Biochemist: The target is large ribosomal subunit protein eL33.

Target sequence: MSITVLKGSTGIIINYRRAKHDQKTNEILIKFPGINSEKTAAKLIGKKIIWESPKGKRIKGKIVATHGKKGTLRARMEKGIPGEAIGGQVILY

Starting minibinder: HIKEVIKLFRKKQRPVSNFLLNYARKADPETYRDLIEFFKEVMRGAVRYKVRKYGLRGEDKKRLERVAEEGTEEFEREILALAQ

The two are predicted to dock like this:
Amino acid sequence: MSITVLKGSTGIIINYRRAKHDQKTNEILIKFPGINSEKTAAKLIGKKIIWESPKGKRIKGKIVATHGKKGTLRARMEKGIPGEAIGGQVILY
Amino acid sequence: HIKEVIKLFRKKQRPVSNFLLNYARKADPETYRDLIEFFKEVMRGAVRYKVRKYGLRGEDKKRLERVAEEGTEEFEREILALAQ
Repeated sequence: MSITVLKGSTGIIINYRRAKHDQKTNEILIKFPGINSEKTAAKLIGKKIIWESPKGKRIKGKIVATHGKKGTLRARMEKGIPGEAIGGQVILY
Repeated sequence: HIKEVIKLFRKKQRPVSNFLLNYARKADPETYRDLIEFFKEVMRGAVRYKVRKYGLRGEDKKRLERVAEEGTEEFEREILALAQ
């Protein structure tokens, strides 16, 4: 049982959640290594994450739902994140 | 234009590769296929974003997609080497 995701763990922002013209840049998809199923991912719903820009800007958010069956998670950030954050890290708080 | 976009893309690609390789050193090798798929998902999102942001089409789009594919192939080689 070594797939527990602890505080301080790092995930990766995969994409914005929506691809339509009215994108809400505060809704993102994230994935943590070792979290590969919807059931396991669901355990992270409600947990807090933070993204930090290269300039030190910090944006907090919360994991709100699973996305798909392979462990991807949907998060809602308190502010929109810039596109440069895609592929960047979020930290479980 | 495309050369700059590729440079920025590679700059993002290396930290993701390093992060996942570092995780893999502590993980059961049975998870490596999942980590390769993880890397592919990140690359797809990054390509989609760059294509949309910079209006990449035709040869420029194909070139960025190939850079992502090459990075994935390199990651696959690196992670599988950890199993030896």

Structural biologist: Structures and outcomes alike come from a prediction model and its rating of the interface, not from measurement.

Biochemist: Trial 1 makes E30S and F38L in the binder's helix 2. E30 has no steady contact, while F38 rests on target I12, K31, F32 and P33. What happens?

Structural biologist: Predicted binding is stronger, so both mutations are kept. L38 retains those partners except F32. Binder V16 gains target I12, binder F19 gains target Q89, and binder E41 forms a salt bridge with target K31. The smaller leucine may let its neighbours settle closer, though neither mutation is tested alone.

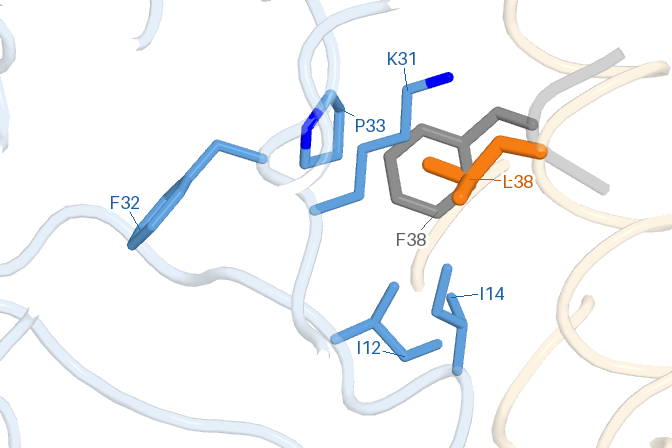
F38L beside target I12, K31 and P33, with the old side chain gray, the new one orange and target residues blue. These views use one predicted model apiece and draw its polar contacts as dashes; the text counts only contacts that most of the models share.

Biochemist: Trial 2 pairs F19E with K53E. In helix 1, F19 covers target T10, I12, P33 and Q89; in helix 2, K53 makes a salt bridge with target E84.

Structural biologist: Predicted affinity falls sharply, and the pair is dropped. E19 hydrogen bonds to target T10 and Q89 but leaves I12 and P33, and the salt bridge disappears. A carboxylate is probably a poor replacement for a ring on that nonpolar patch.

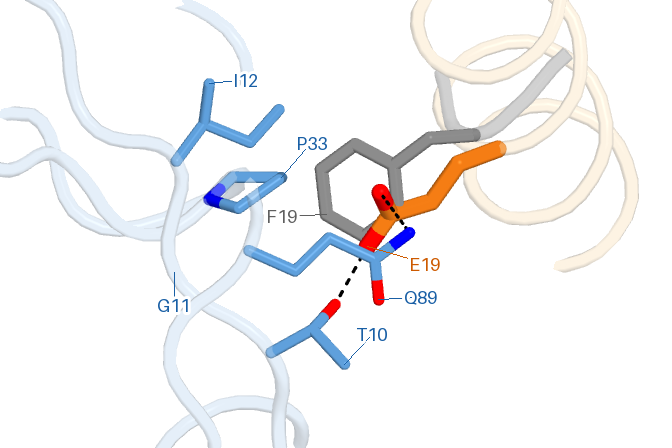
F19E with target T10, I12, P33 and Q89.

Biochemist: What about V16D and L20E in trial 3? Both are in helix 1, where V16 meets target I12 and G87, and L20 grazes target P33.

Structural biologist: They are predicted to be very damaging and are discarded. The model cannot place this binder reliably, so new contacts are unknown. Burying charges against nonpolar groups is a plausible cost.

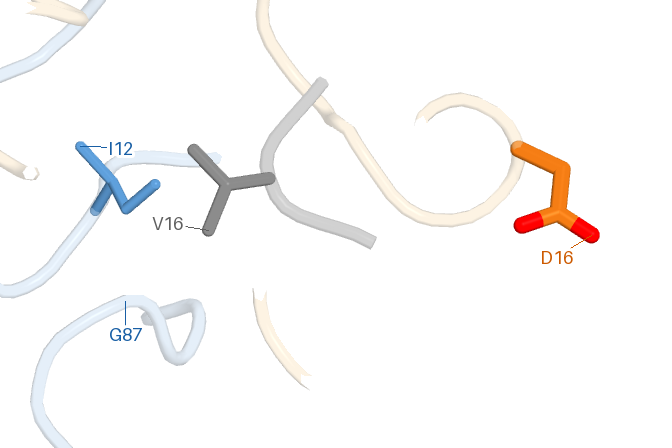
V16D laid onto the earlier pose, near target I12 and G87.

Biochemist: Trial 4 brings T31E and G45N to helix 2. T31 lacks a steady partner, and G45 only brushes target I14 and I86.

Structural biologist: Predicted affinity rises, and both carry forward. N45 hydrogen bonds to the backbone of target I14 and lies against I14, N15 and I86, while E31 just reaches target G34. The amide seems to fill a gap and satisfy a strand's backbone, outweighing some lost contact with target P33 and K31.

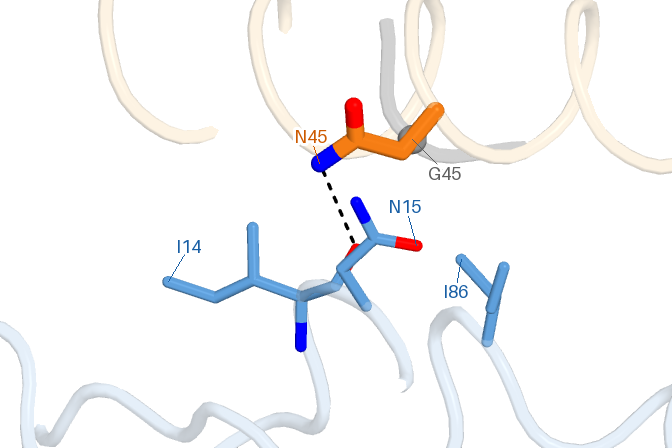
G45N with target I14, N15 and I86.

Biochemist: Trial 5 has S17A, at a helix 1 site without steady contact, and D34N in helix 2, where D34 hydrogen bonds to target N36.

Structural biologist: This is predicted to be advantageous and becomes the best design so far. N34 still touches target N36 without that bond. Binder E31 now bonds to N36 instead, and binder Y23 to the backbone of target P33. Removing a nearby negative charge may free E31 to move in.

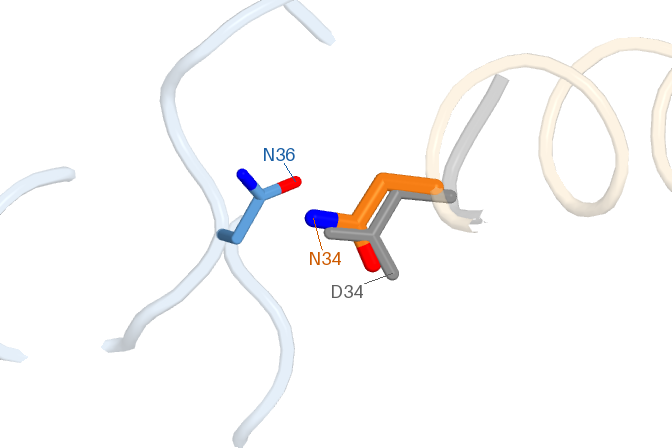
D34N beside target N36.

Biochemist: Trial 6 makes N45L and Y49H in helix 2. N45 bonds to the target's I14 backbone, and Y49 leans on target Y16, E84 and I86.

Structural biologist: Predicted binding is much weaker, so neither stays. L45 touches target I14 and N15, but its side chain cannot hydrogen bond, and H49 loses target Y16. Either loss could contribute.

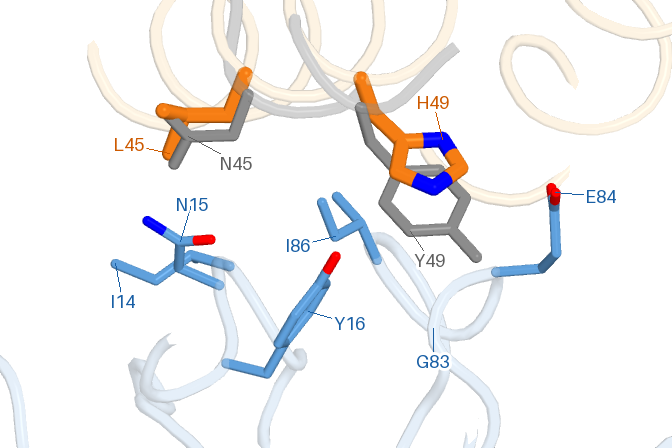
N45L and Y49H with target I14, N15, Y16, E84 and I86.

Biochemist: How do A17S and K50R fare in trial 7? A17 has no regular partner; K50, in helix 2, forms a salt bridge with target E84.

Structural biologist: They are predicted to be tolerated, without a gain, and are not adopted. R50 scarcely reaches target E84, but binder Y49 gains a hydrogen bond to it, perhaps compensating.

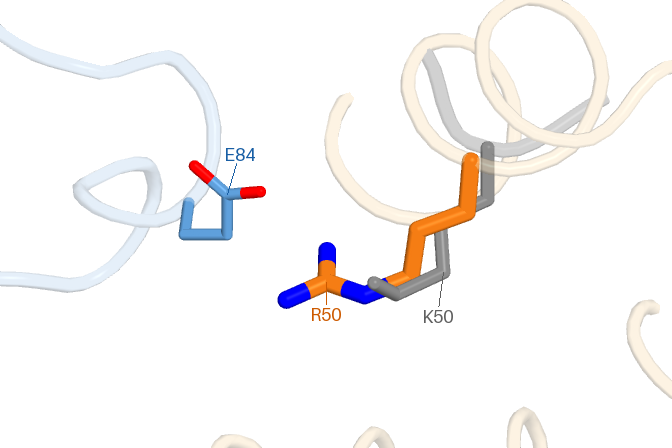
K50R beside target E84.

Biochemist: Trial 8 combines N34D with V67I. N34 sits against target N36, and V67, in helix 3, is off the interface.

Structural biologist: Predicted affinity falls, and both are set aside. D34 regains its bond to target N36, while binder E31 and Y23 lose their hydrogen bonds. This mirrors trial 5 and suggests that the neutral amide suits position 34.

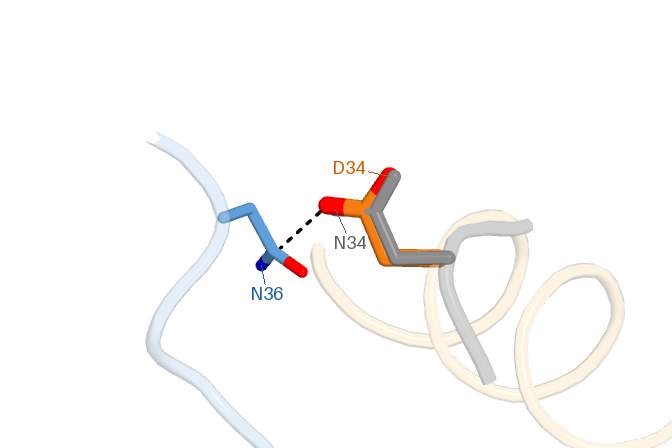
N34D beside target N36.

Biochemist: Trial 9 tries E41D and A46K in helix 2. E41 lightly touches target I14, and A46 skims target I86.

Structural biologist: Predicted binding is about the same, so the trial 5 design stands. K46 contacts target I86 and bonds to its backbone, while D41 has no steady partner. Contacts lost by binder K12, V16 and Y23 may cancel the gain.

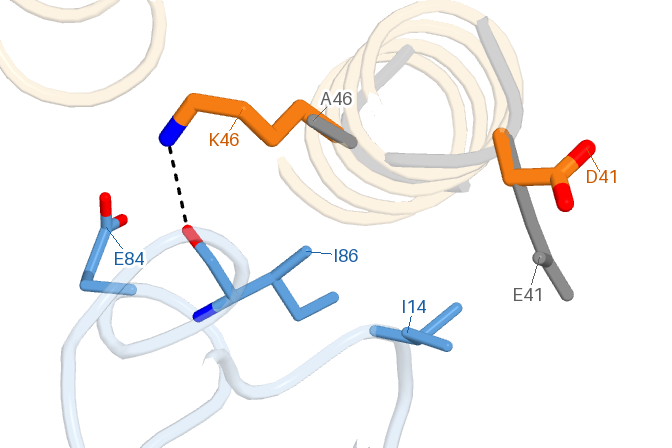
E41D and A46K with target I14, E84 and I86.

Biochemist: And L38F with A46S in trial 10? L38 lies on target I12 and K31, and A46 is at the edge of target I86.

Structural biologist: Predicted affinity hardly moves, and neither is kept. F38 adds target F32 and P33, and S46 bonds to target E84, but binder V16 and F19 lose the contacts gained in trial 1. The larger ring may win its packing at helix 1's expense.

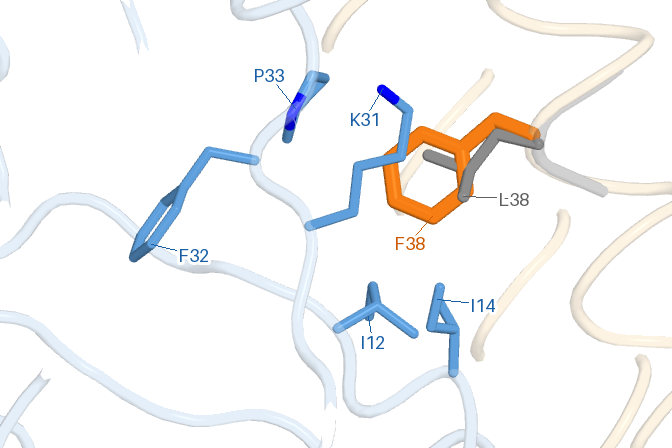
L38F with target I12, K31, F32 and P33.

Biochemist: Trial 11 introduces V42Y and N45W. In helix 2, V42 rests on target I14, whose backbone bonds to binder N45.

Structural biologist: The pair is predicted to be severely damaging and is rejected. No dependable pose emerges to show contacts. Two bulky rings a helical turn apart may not fit against the target's strand.

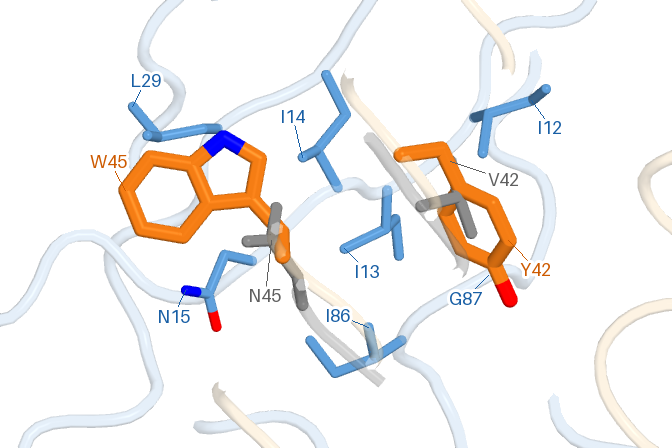
V42Y and N45W with target I12, I14, N15 and I86.

Biochemist: Trial 12 makes N45V and Y49L. Besides its backbone bond, N45 touches target N15 and I86; Y49 spans target Y16, E84 and I86.

Structural biologist: Predicted affinity drops steeply, so these go too. V45 meets target I14 and N15 without the bond, L49 keeps only target I86, and binder K50 loses its salt bridge. Aliphatic packing apparently cannot replace the amide and the ring together.

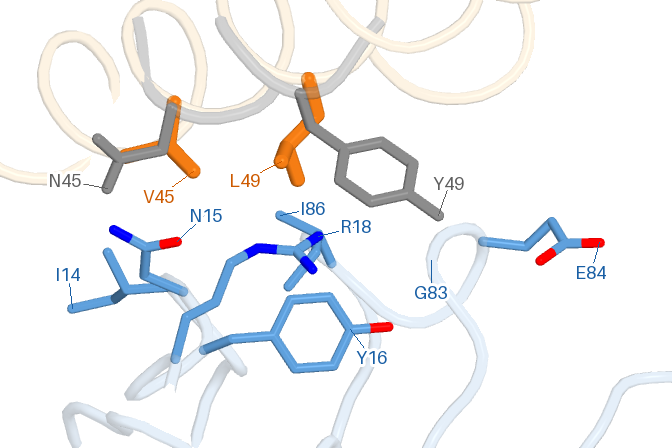
N45V and Y49L with target I14, N15, Y16, E84 and I86.

Biochemist: In trial 13 the mutations are F19H and K50H. F19 sits over target T10, I12, P33 and Q89, and K50 pairs with target E84.

Structural biologist: Binding is predicted to be weaker, and neither is retained. H19 bonds to target T10 and keeps Q89 but loses I12 and P33, while H50 loses the salt bridge. As with glutamate, a polar bond at 19 seems a poor trade for nonpolar contact, although both trials also remove a salt bridge.

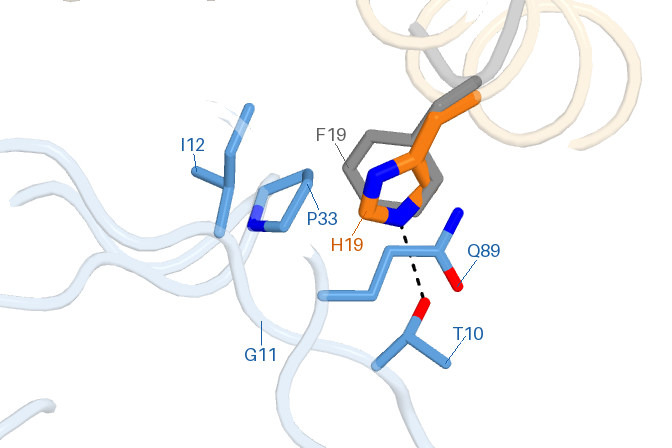
F19H with target T10, I12, P33 and Q89.

Biochemist: Trial 14 joins L38F to N45M. L38 contacts target I12 and K31, and N45 holds the target's I14 backbone.

Structural biologist: Predicted binding is far weaker, and the variant is dropped. The binder shifts, with M45 against target I14, L29 and T72 and a backbone hydrogen bond to target N15. Since L38F is tolerated in trial 10, replacing the asparagine is the likelier cause.

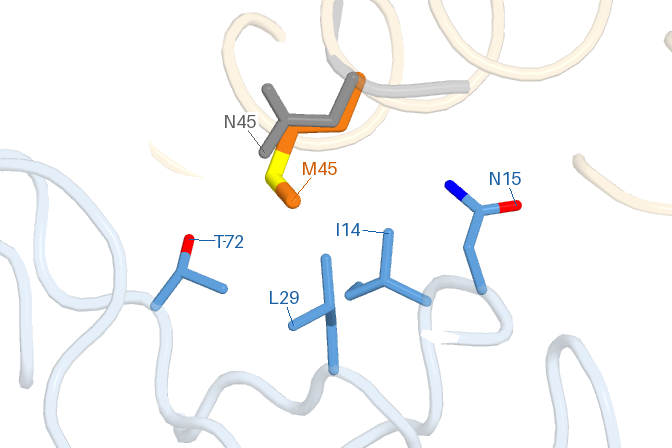
N45M with target I14, N15, L29 and T72, the old binder laid onto the new pose.

Biochemist: Trial 15 makes R52I and K53Y, further along helix 2. R52 grazes target H21, and K53 now has no steady partner.

Structural biologist: They are predicted to be tolerated, leaving the best design so far unchanged. Neither new side chain engages the target consistently, which probably explains the indifference.

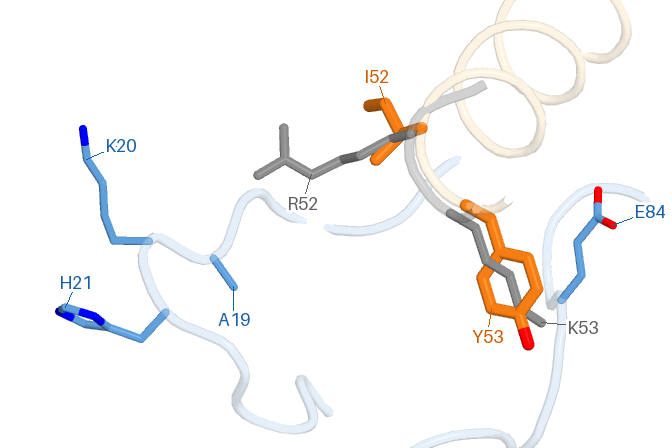
R52I and K53Y with target A19, K20, H21 and E84.

Biochemist: What of Y49A and K50L in trial 16? Y49 lies against target Y16, E84 and I86, and K50 bridges to that same glutamate.

Structural biologist: Predicted affinity falls, so both are left out. A49 only brushes target I86, and L50 has no steady contact. The fall is smaller than in trials 6 and 12, suggesting that losing binder N45 accounts for much of the damage there.

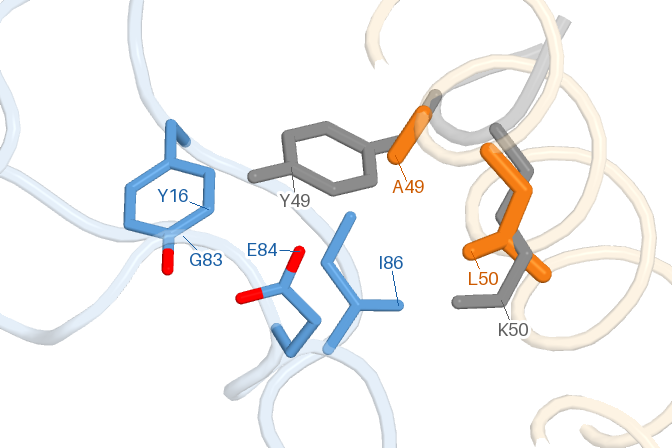
Y49A and K50L with target Y16, E84 and I86.

Biochemist: Trial 17 pairs K12P with L38R. K12, in helix 1, bonds to the backbone of target E84, and L38 rests on target I12 and K31.

Structural biologist: This is predicted to be highly damaging and is not kept. The pose is too uncertain to give contacts. Proline may disturb the helix, and arginine would bring positive charge beside target I12 and K31, but their effects cannot be separated.

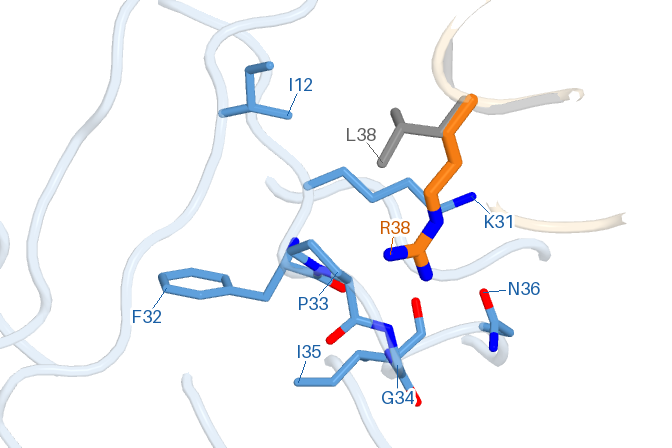
L38R laid onto the earlier pose, near target I12, K31, F32 and P33.

Biochemist: Which design is best overall?

Structural biologist: The one from trial 5, carrying S17A, E30S, T31E, D34N, F38L and G45N. Its predicted binding is far stronger than the starting design's, and its interface is modelled with confidence.

Final sequence: HIKEVIKLFRKKQRPVANFLLNYARKADPSEYRNLIELFKEVMRNAVRYKVRKYGLRGEDKKRLERVAEEGTEEFEREILALAQ

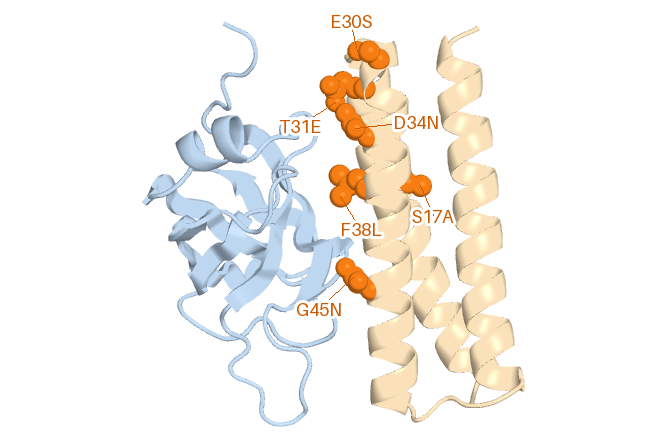
The final complex, with the target pale blue, the binder pale orange and side chains that differ from the start as orange spheres.

Biochemist: So what does this target want from a binder?

Structural biologist: The predictions favor nonpolar binder residues V16, F19, L38 and V42 over target I12, I14 and P33, with phenylalanine also tolerated at 38. Beside them, they favor asparagine at 45, bonded to the target's I14 backbone; every variant replacing it fares much worse, though each has a second mutation. On one flank, binder Y49 supplies a ring for target Y16 and I86, while binder K12 and K50 engage target E84. On the other, binder E31 and a neutral N34 meet target N36, and binder Y23 bonds to the target's P33 backbone.

Binder positions 17, 41, 46, 52 and 53 appear more forgiving in this design, as does arginine at 50. The predictions argue against charged or polar residues on the nonpolar patch, bulky rings at 42 and 45 together, trading the amide at 45 for hydrophobic packing, and possibly proline at 12.